# Reading a nanobody interface with a CoA-binding domain

The starting design is a 118-residue nanobody that rests against loops and a short stretch of helix on its target, a CoA-binding domain-containing protein.

Target sequence: MQDLINEFISQKRFAIVGATDDPQKYGNEIFKNLRSRGYEVYPVNPRLKELEGSKCYPTLSDIPVKVDVVDIVVPPTVAEEVVKEAKRLGLECIWLQPGAESEAIVSFCQENGMKVVYNVCVMMN

Starting nanobody: QVQLVESGGGLVQAGGSLRLSCAASGSTSSIALMGWYRQAPGKERELVAAIISSTGRTYYADSVKGRFTISRDNAKNTVYLQMNSLKPEDTAVYYCAAVLEPDFTLYWGQGTQVTVSS

Folding the sequences together gives this model.
């Protein structure tokens, strides 16, 4: 796991699925943290057009570049659809925040050759 | 819904130690991660240490590695921050925080003041 974590944090472009402008949400903390560290951050939230000066995208498919890491901070039922979309887009690096994972999601990623980091907080790596 | 109650803050000389406690009550089985943030006057709040509920995996900010230790007493739903080799720059209000699934809401304690004198 640690070697995979190191590979992901060395990348440049992060999609944040579940990024939000609500300061009481974990997705807000993650967005601010990754942006402050110099990552190119692509927030994904179907309910927002903009997040703190950055364009917010309704889905992964709407991001105009191929991101390196898909960072997921949504419930497992939503996360399952997100990883299926990532698979269709050829996005191979999945980071599931604590509470976003399920056995089904992790198995789907592994069975489809997708690298998956799970139950690990991105903000402390 | 959870409530978080911090204790153990105070005034200490540089090089000293303090142990903070955070007792969680309410829907504690829904906590995915607990951690400690700190906020010094005029600075942004920073995440200092965290512990993952399911695995017990711990994380530390670089500024505290080797000096601070986070731990959890599962029987009491209490998280501790052992702070050793304290420096004046550790002076801050320390907040306990918890991330609850499935909605990823952050819950905060009221904070406990830590003051490290030179």
């Amino acid at each position: 796991m640690q070697d995979l974590i190191n590979e992901f944090i060395s990348q440049k472009r992060f999609a944040i699925v579940g990024a939000t402008d609500d300061p009481q949400k974990y997705g807000n903390e993650i967005f601010k943290n990754l942006r402050s560290r110099g990552y190119e951050v692509y927030p994904v939230n179907p309910r927002l057009k903009e997040l703190e000066g950055s364009k917010c995208y309704p889905t992964l498919s709407d991001i105009p570049v191929k991101v390196d890491v898909v960072d997921i901070v949504v419930p497992p039922t939503v996360a399952e659809e997100v990883v299926k979309e990532a698979k269709r887009l050829g996005l191979e690096c999945i980071w599931l925040q604590p509470g976003a994972e399920s056995e089904a999601i992790v198995s789907f990623c592994q069975e489809n050759g997708m690298k998956v980091v799970y139950n690990v907080c991105v903000m402390m790596n | 819904q959870v409530q978080l109650v911090e204790s153990g803050g105070g005034l200490v000389q540089a090089g000293g130690s303090l142990r903070l406690s955070c007792a969680a009550s309410g829907s504690t089985s829904s906590i995915a991660l607990m951690g400690w943030y700190r906020q010094a006057p005029g600075k942004e709040r920073e995440l200092v240490a965290a512990i993952i509920s399911s695995t017990g995996r711990t994380y530390y900010a670089d500024s505290v590695k080797g000096r601070f230790t986070i731990s959890r007493d599962n029987a009491k739903n209490t998280v501790y921050l052992q702070m050793n080799s304290l420096k004046p720059e550790d002076t801050a209000v320390y907040y306990c925080a918890a991330v609850l699934e499935p909605d990823f809401t952050l819950y905060w304690g009221q904070g406990t003041q830590v003051t490290v004198s030179s």

Numbering is sequential along each chain, with no antibody scheme, and residues are the nanobody's unless called the target's. All structures and binding changes here are computed predictions, not measurements.

CDR3 runs along target Q24, K25 and Y26, making backbone hydrogen bonds, while its F104 nestles among target Y26, V73, V74, P75, G99 and A100. CDR1 touches target P98 and C121. CDR2 reaches target Q2, P98, N119, V120 and M124, and framework L47 meets target M123 and M124. Each variant is built on the running best and compared with it.

## R57I/V99I

Q: If the binder carried R57I/V99I, would its predicted binding get stronger?

A: No, it would weaken sharply. In CDR2, R57 donates a hydrogen bond to target Q2, which isoleucine cannot do, and I57 finds no steady partner. In CDR3, I99 leans on target Y26 just as valine does. That suggests position 57 is the costlier change, though neither is tested alone.

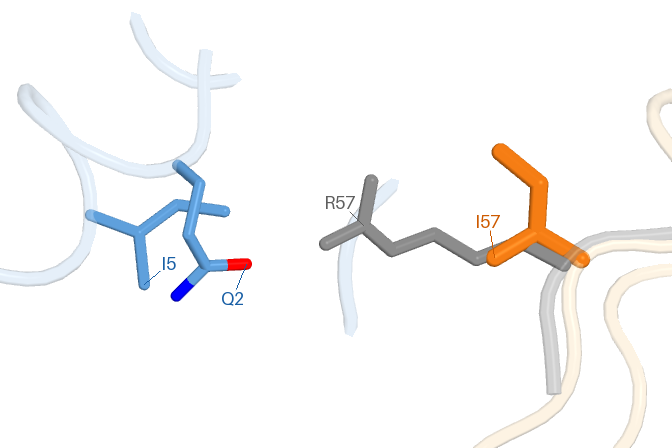
R57I near target Q2 and I5, with the old side chain gray, the new one orange and the target's residues blue. These views use one predicted model apiece and draw its polar contacts as dashes; only those that persist from model to model count as bonds in the text.

## A32M/Y59H

Q: What is the expected affinity change for A32M/Y59H?

A: A decrease. In CDR1, the longer M32 trades target P98 for G99. In CDR2, Y59 spans target V120 and M124, but H59 keeps only M124. A smaller, more polar ring probably covers this greasy patch less well. The starting design remains the running best.

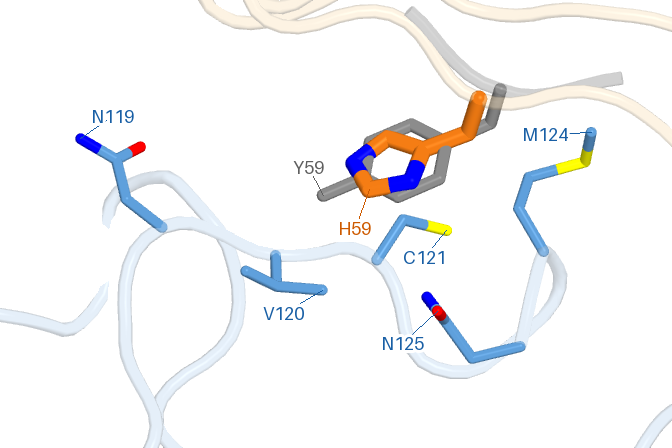
Y59H beside target N119, V120, C121, M124 and N125.

## I52N/E101N

Q: Good or bad for predicted binding: I52N/E101N?

A: Good, and this becomes the running best. In CDR2, I52 lies against target P98, whereas the amide of N52 hydrogen-bonds to target N119, including its backbone. CDR3 position 101 only grazes the target before and after. The new bonds are a plausible cause, although shedding the charge of E101 may also matter.

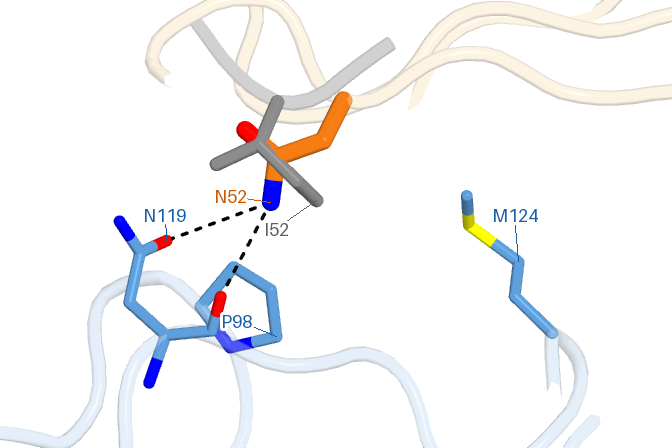
I52N with target P98, N119 and M124.

## L33D/T55A

Q: Would L33D/T55A strengthen binding in the model?

A: No, it would weaken greatly. L33 in CDR1 sits among target Y26, P98 and C121, while D33 leaves all three and touches M124. A carboxylate is probably a poor fit for such nonpolar company. CDR2 position 55 merely brushes target N119 either way, and N52 loses one of its bonds to that residue.

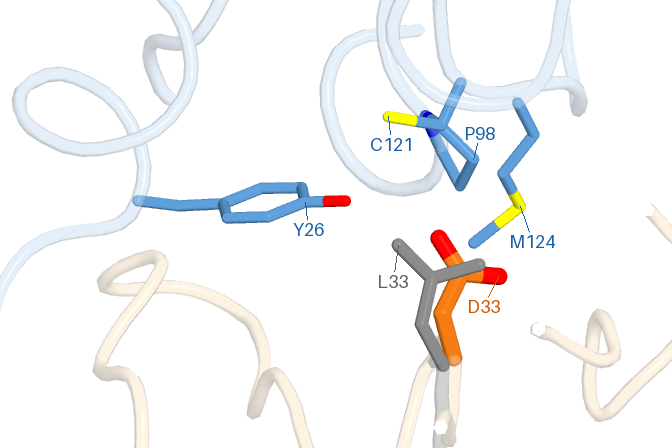
L33D amid target Y26, P98, C121 and M124.

## T58W/Y59M

Q: How is affinity expected to change with T58W/Y59M?

A: It increases, and both changes are carried forward. Y59 by now contacts only target M124, but M59 reaches V120, C121 and M124. A flexible, nonpolar chain seems to follow this surface better than either ring. T58 hardly meets the target and W58 has no lasting contact, so its share is unclear. The gain comes even though N52 and S54 each give up a hydrogen bond to target N119.

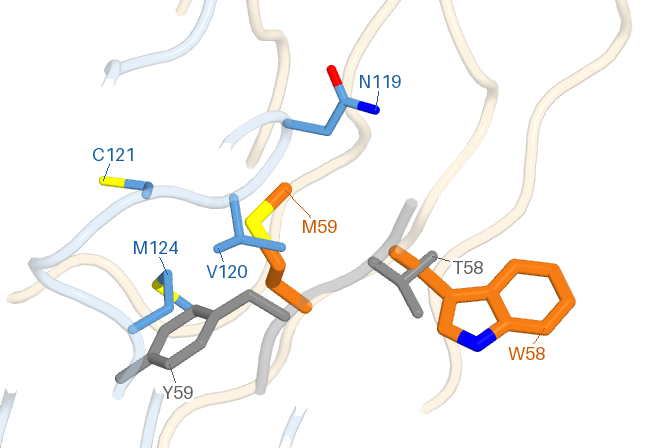
Y59M/T58W near target N119, V120, C121 and M124, with the old binder laid onto the new pose.

## F104L/L106I

Q: Is F104L/L106I good or bad for modelled binding?

A: Good, so it becomes the running best. L104 keeps the backbone bond to target Y26 and still fits against V73, V74 and G99, though it touches fewer residues than phenylalanine. I106 keeps its backbone bond to target Q24 and now also presses against that residue, alongside K25, Y26 and E29. Elsewhere, T55 gains a hydrogen bond to target N119, while D103 loses a salt bridge and T105 a hydrogen bond to target K25. The contacts do not single out a cause.

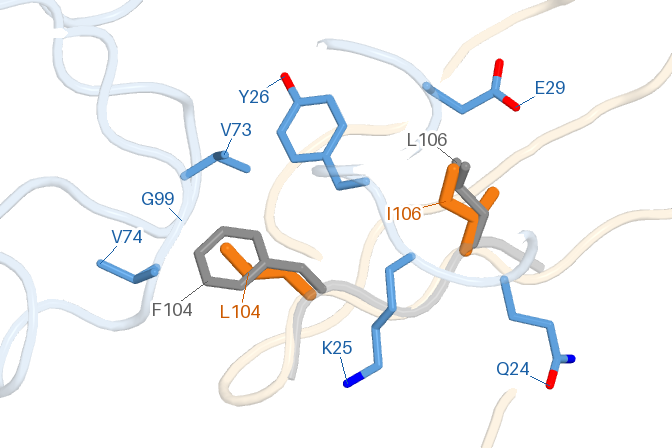
F104L/L106I with target Q24, K25, Y26, E29, V73, V74 and G99.

## L33G/T105S

Q: If the binder carried L33G/T105S, would it be predicted to bind more tightly?

A: No, far more weakly. L33 rests on target Y26 and P98, and T105 in CDR3 on target Q24. With both trimmed, the model cannot place the nanobody reliably, so there are no new contacts to read. Together with the L33D variant, this suggests that position 33 needs nonpolar bulk.

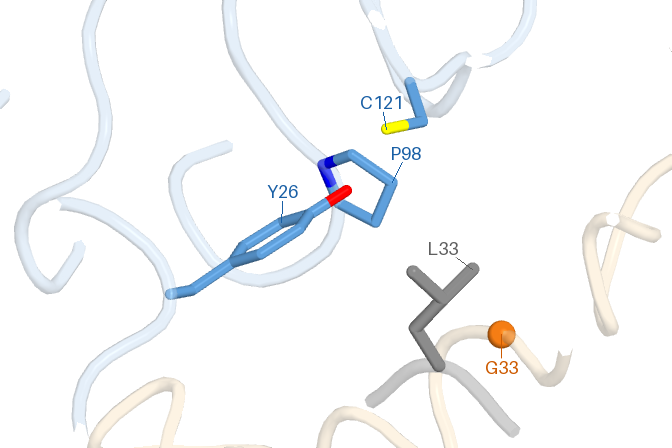
L33G with target Y26, P98 and C121.

## N52D/L104G

Q: What affinity change is expected from N52D/L104G?

A: A large decrease. Aspartate lacks asparagine's hydrogen-bond donor, and D52 loses the bond to the backbone of target N119. G104 retains the backbone bond to target Y26 but has no side chain to put against V73, V74 and G99. The pose shifts, and framework R45 loses its salt bridge to target E29. Either change could be responsible.

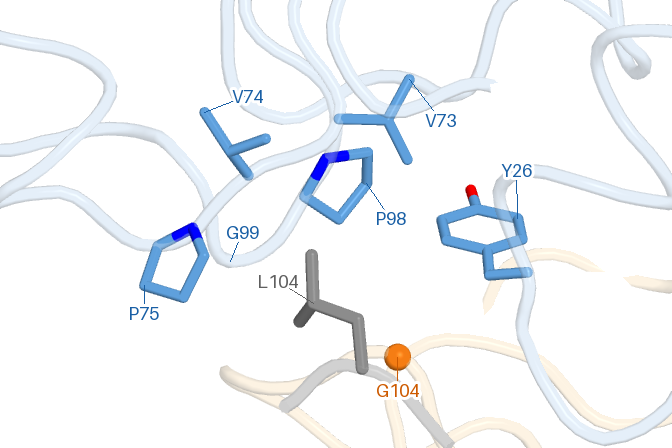
L104G beside target Y26, V73, V74, P75, P98 and G99.

## T55S/R57K

Q: Good or bad for computed binding: T55S/R57K?

A: Neither, and the running best stands. S55 stays against target N119, though without threonine's hydrogen bond. K57 lies along target N119 and V120 as arginine does. Recalling the R57I variant, we can infer that a long, basic side chain suits position 57.

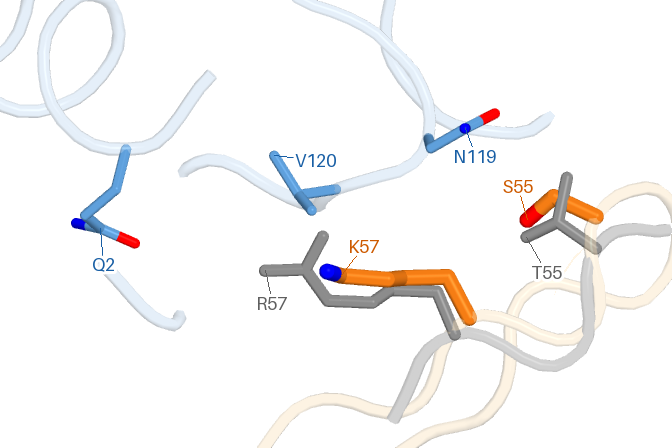
R57K/T55S near target Q2, N119 and V120.

## A32S/N101D

Q: With A32S/N101D, would predicted binding get stronger?

A: No, it would weaken. Before and after, position 32 only skims target P98 and G99, and position 101 only G99, so their contacts explain little. The target's own E101 lies in this site and might repel the added negative charge, which would fit the earlier gain when the nanobody lost its glutamate.

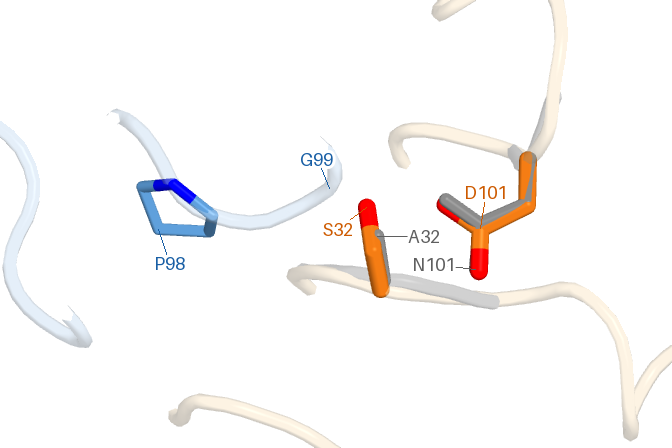
A32S/N101D next to target P98 and G99.

## T55G/I106L

Q: What is the expected effect of T55G/I106L on affinity?

A: A large decrease. G55 gives up both the hydrogen bond and the close contact that threonine makes with target N119. L106 keeps the backbone bond to target Q24 but no longer presses against it. Since leucine served here in earlier designs and the T55S variant holds level, having a side chain against target N119 may matter more than that hydrogen bond. The two changes remain unseparated.

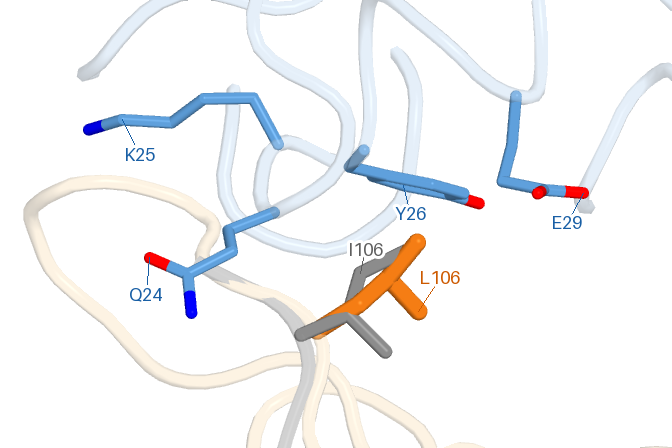
I106L along target Q24, K25, Y26 and E29.

## D103T/T105L

Q: Is D103T/T105L predicted to be good or bad for binding?

A: Bad. D103 makes a backbone hydrogen bond with target K25, which T103 hardly reaches. L105 extends threonine's contact with target Q24 to K25, yet I106 loses its close fit to Q24, and T55 and R57 loosen their hold on target N119. An extra contact in one place need not improve the whole interface.

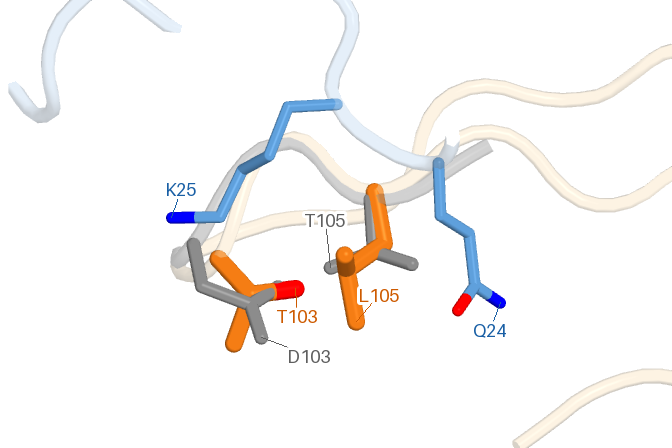
T105L/D103T beside target Q24 and K25.

## N101D/D103E

Q: If the binder carried N101D/D103E, would modelled binding strengthen?

A: No, it would weaken instead. E103 preserves the backbone bond to target K25, and D101, like asparagine, just grazes target G99. The same contacts of I106, T55 and R57 slip again. Both variants containing N101D lose ground, which casts suspicion on an acid there without proving the case.

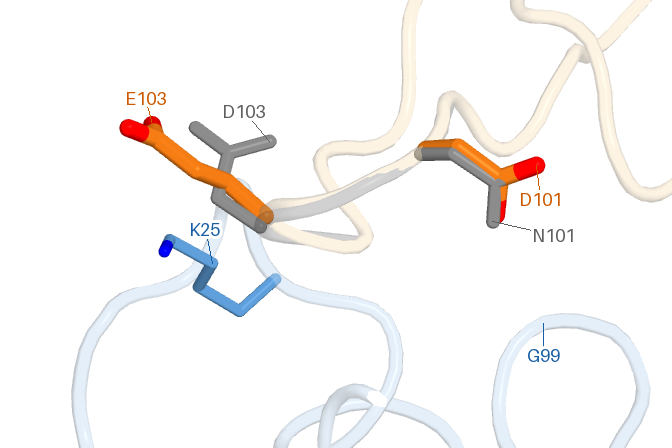
D103E/N101D with target K25 and G99.

## V99W/T105E

Q: What is the expected affinity change for V99W/T105E?

A: A large decrease. W99 keeps valine's contact with target Y26 and adds a backbone hydrogen bond, while E105 leaves target Q24 for a salt bridge with K25. But the pose moves, pulling L33 off target Y26 and P98 and breaking the bridge from R45 to target E29. Both variants that enlarge V99 fare poorly, hinting at limited room.

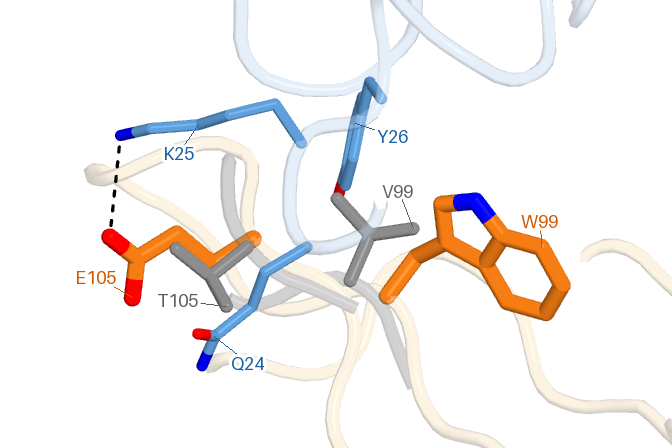
T105E/V99W near target Q24, K25 and Y26.

## N52S/P102K

Q: Good or bad for predicted binding: N52S/P102K?

A: Very bad. The shorter S52 hydrogen-bonds to target N119 but misses the backbone that asparagine reaches. In CDR3, K102 is as marginal to target P75 as proline is, though losing proline's rigidity may unsettle the loop. The R45 salt bridge to target E29 also disappears.

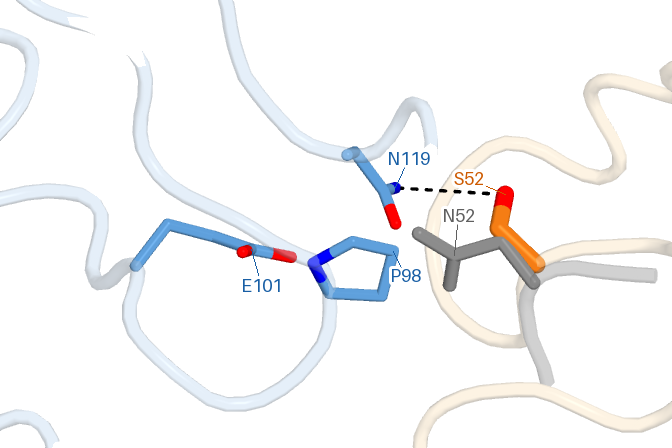
N52S with target P98, E101 and N119.

## What this target wants

The best design overall carries I52N/T58W/Y59M/E101N/F104L/L106I. It is predicted to bind far better than the start, with a confidently modelled interface.

Final nanobody: QVQLVESGGGLVQAGGSLRLSCAASGSTSSIALMGWYRQAPGKERELVAAINSSTGRWMYADSVKGRFTISRDNAKNTVYLQMNSLKPEDTAVYYCAAVLNPDLTIYWGQGTQVTVSS

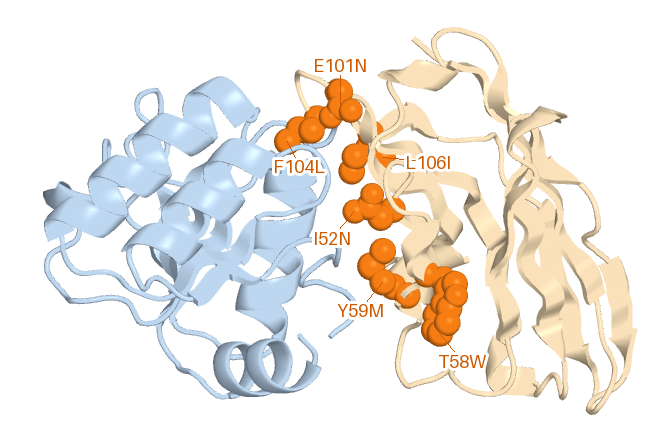
The whole final complex, with the target pale blue, the binder pale orange and the side chains that differ from the start as orange spheres.

Because the changes come in pairs, preferences at single positions are inferences. The predictions favor a CDR3 whose backbone bonds to target Q24 through Y26, with leucine at 104 against target V73, V74 and G99 and isoleucine at 106 along Q24 and its neighbors. They favor nonpolar L33 and compact V99 against target Y26, and flexible M59 over target V120, C121 and M124, supported by L47 and A50.

Around target N119, they favor asparagine at 52 to reach the backbone, threonine or serine at 55, and arginine or lysine at 57. The salt bridge from R45 to target E29 also appears worth preserving, as do P102, D103 and T105.

They argue against glycine at 33, 55 or 104, acids at 33, 52 or 101, extra bulk at 99, and new bonds gained at the cost of shifting the pose.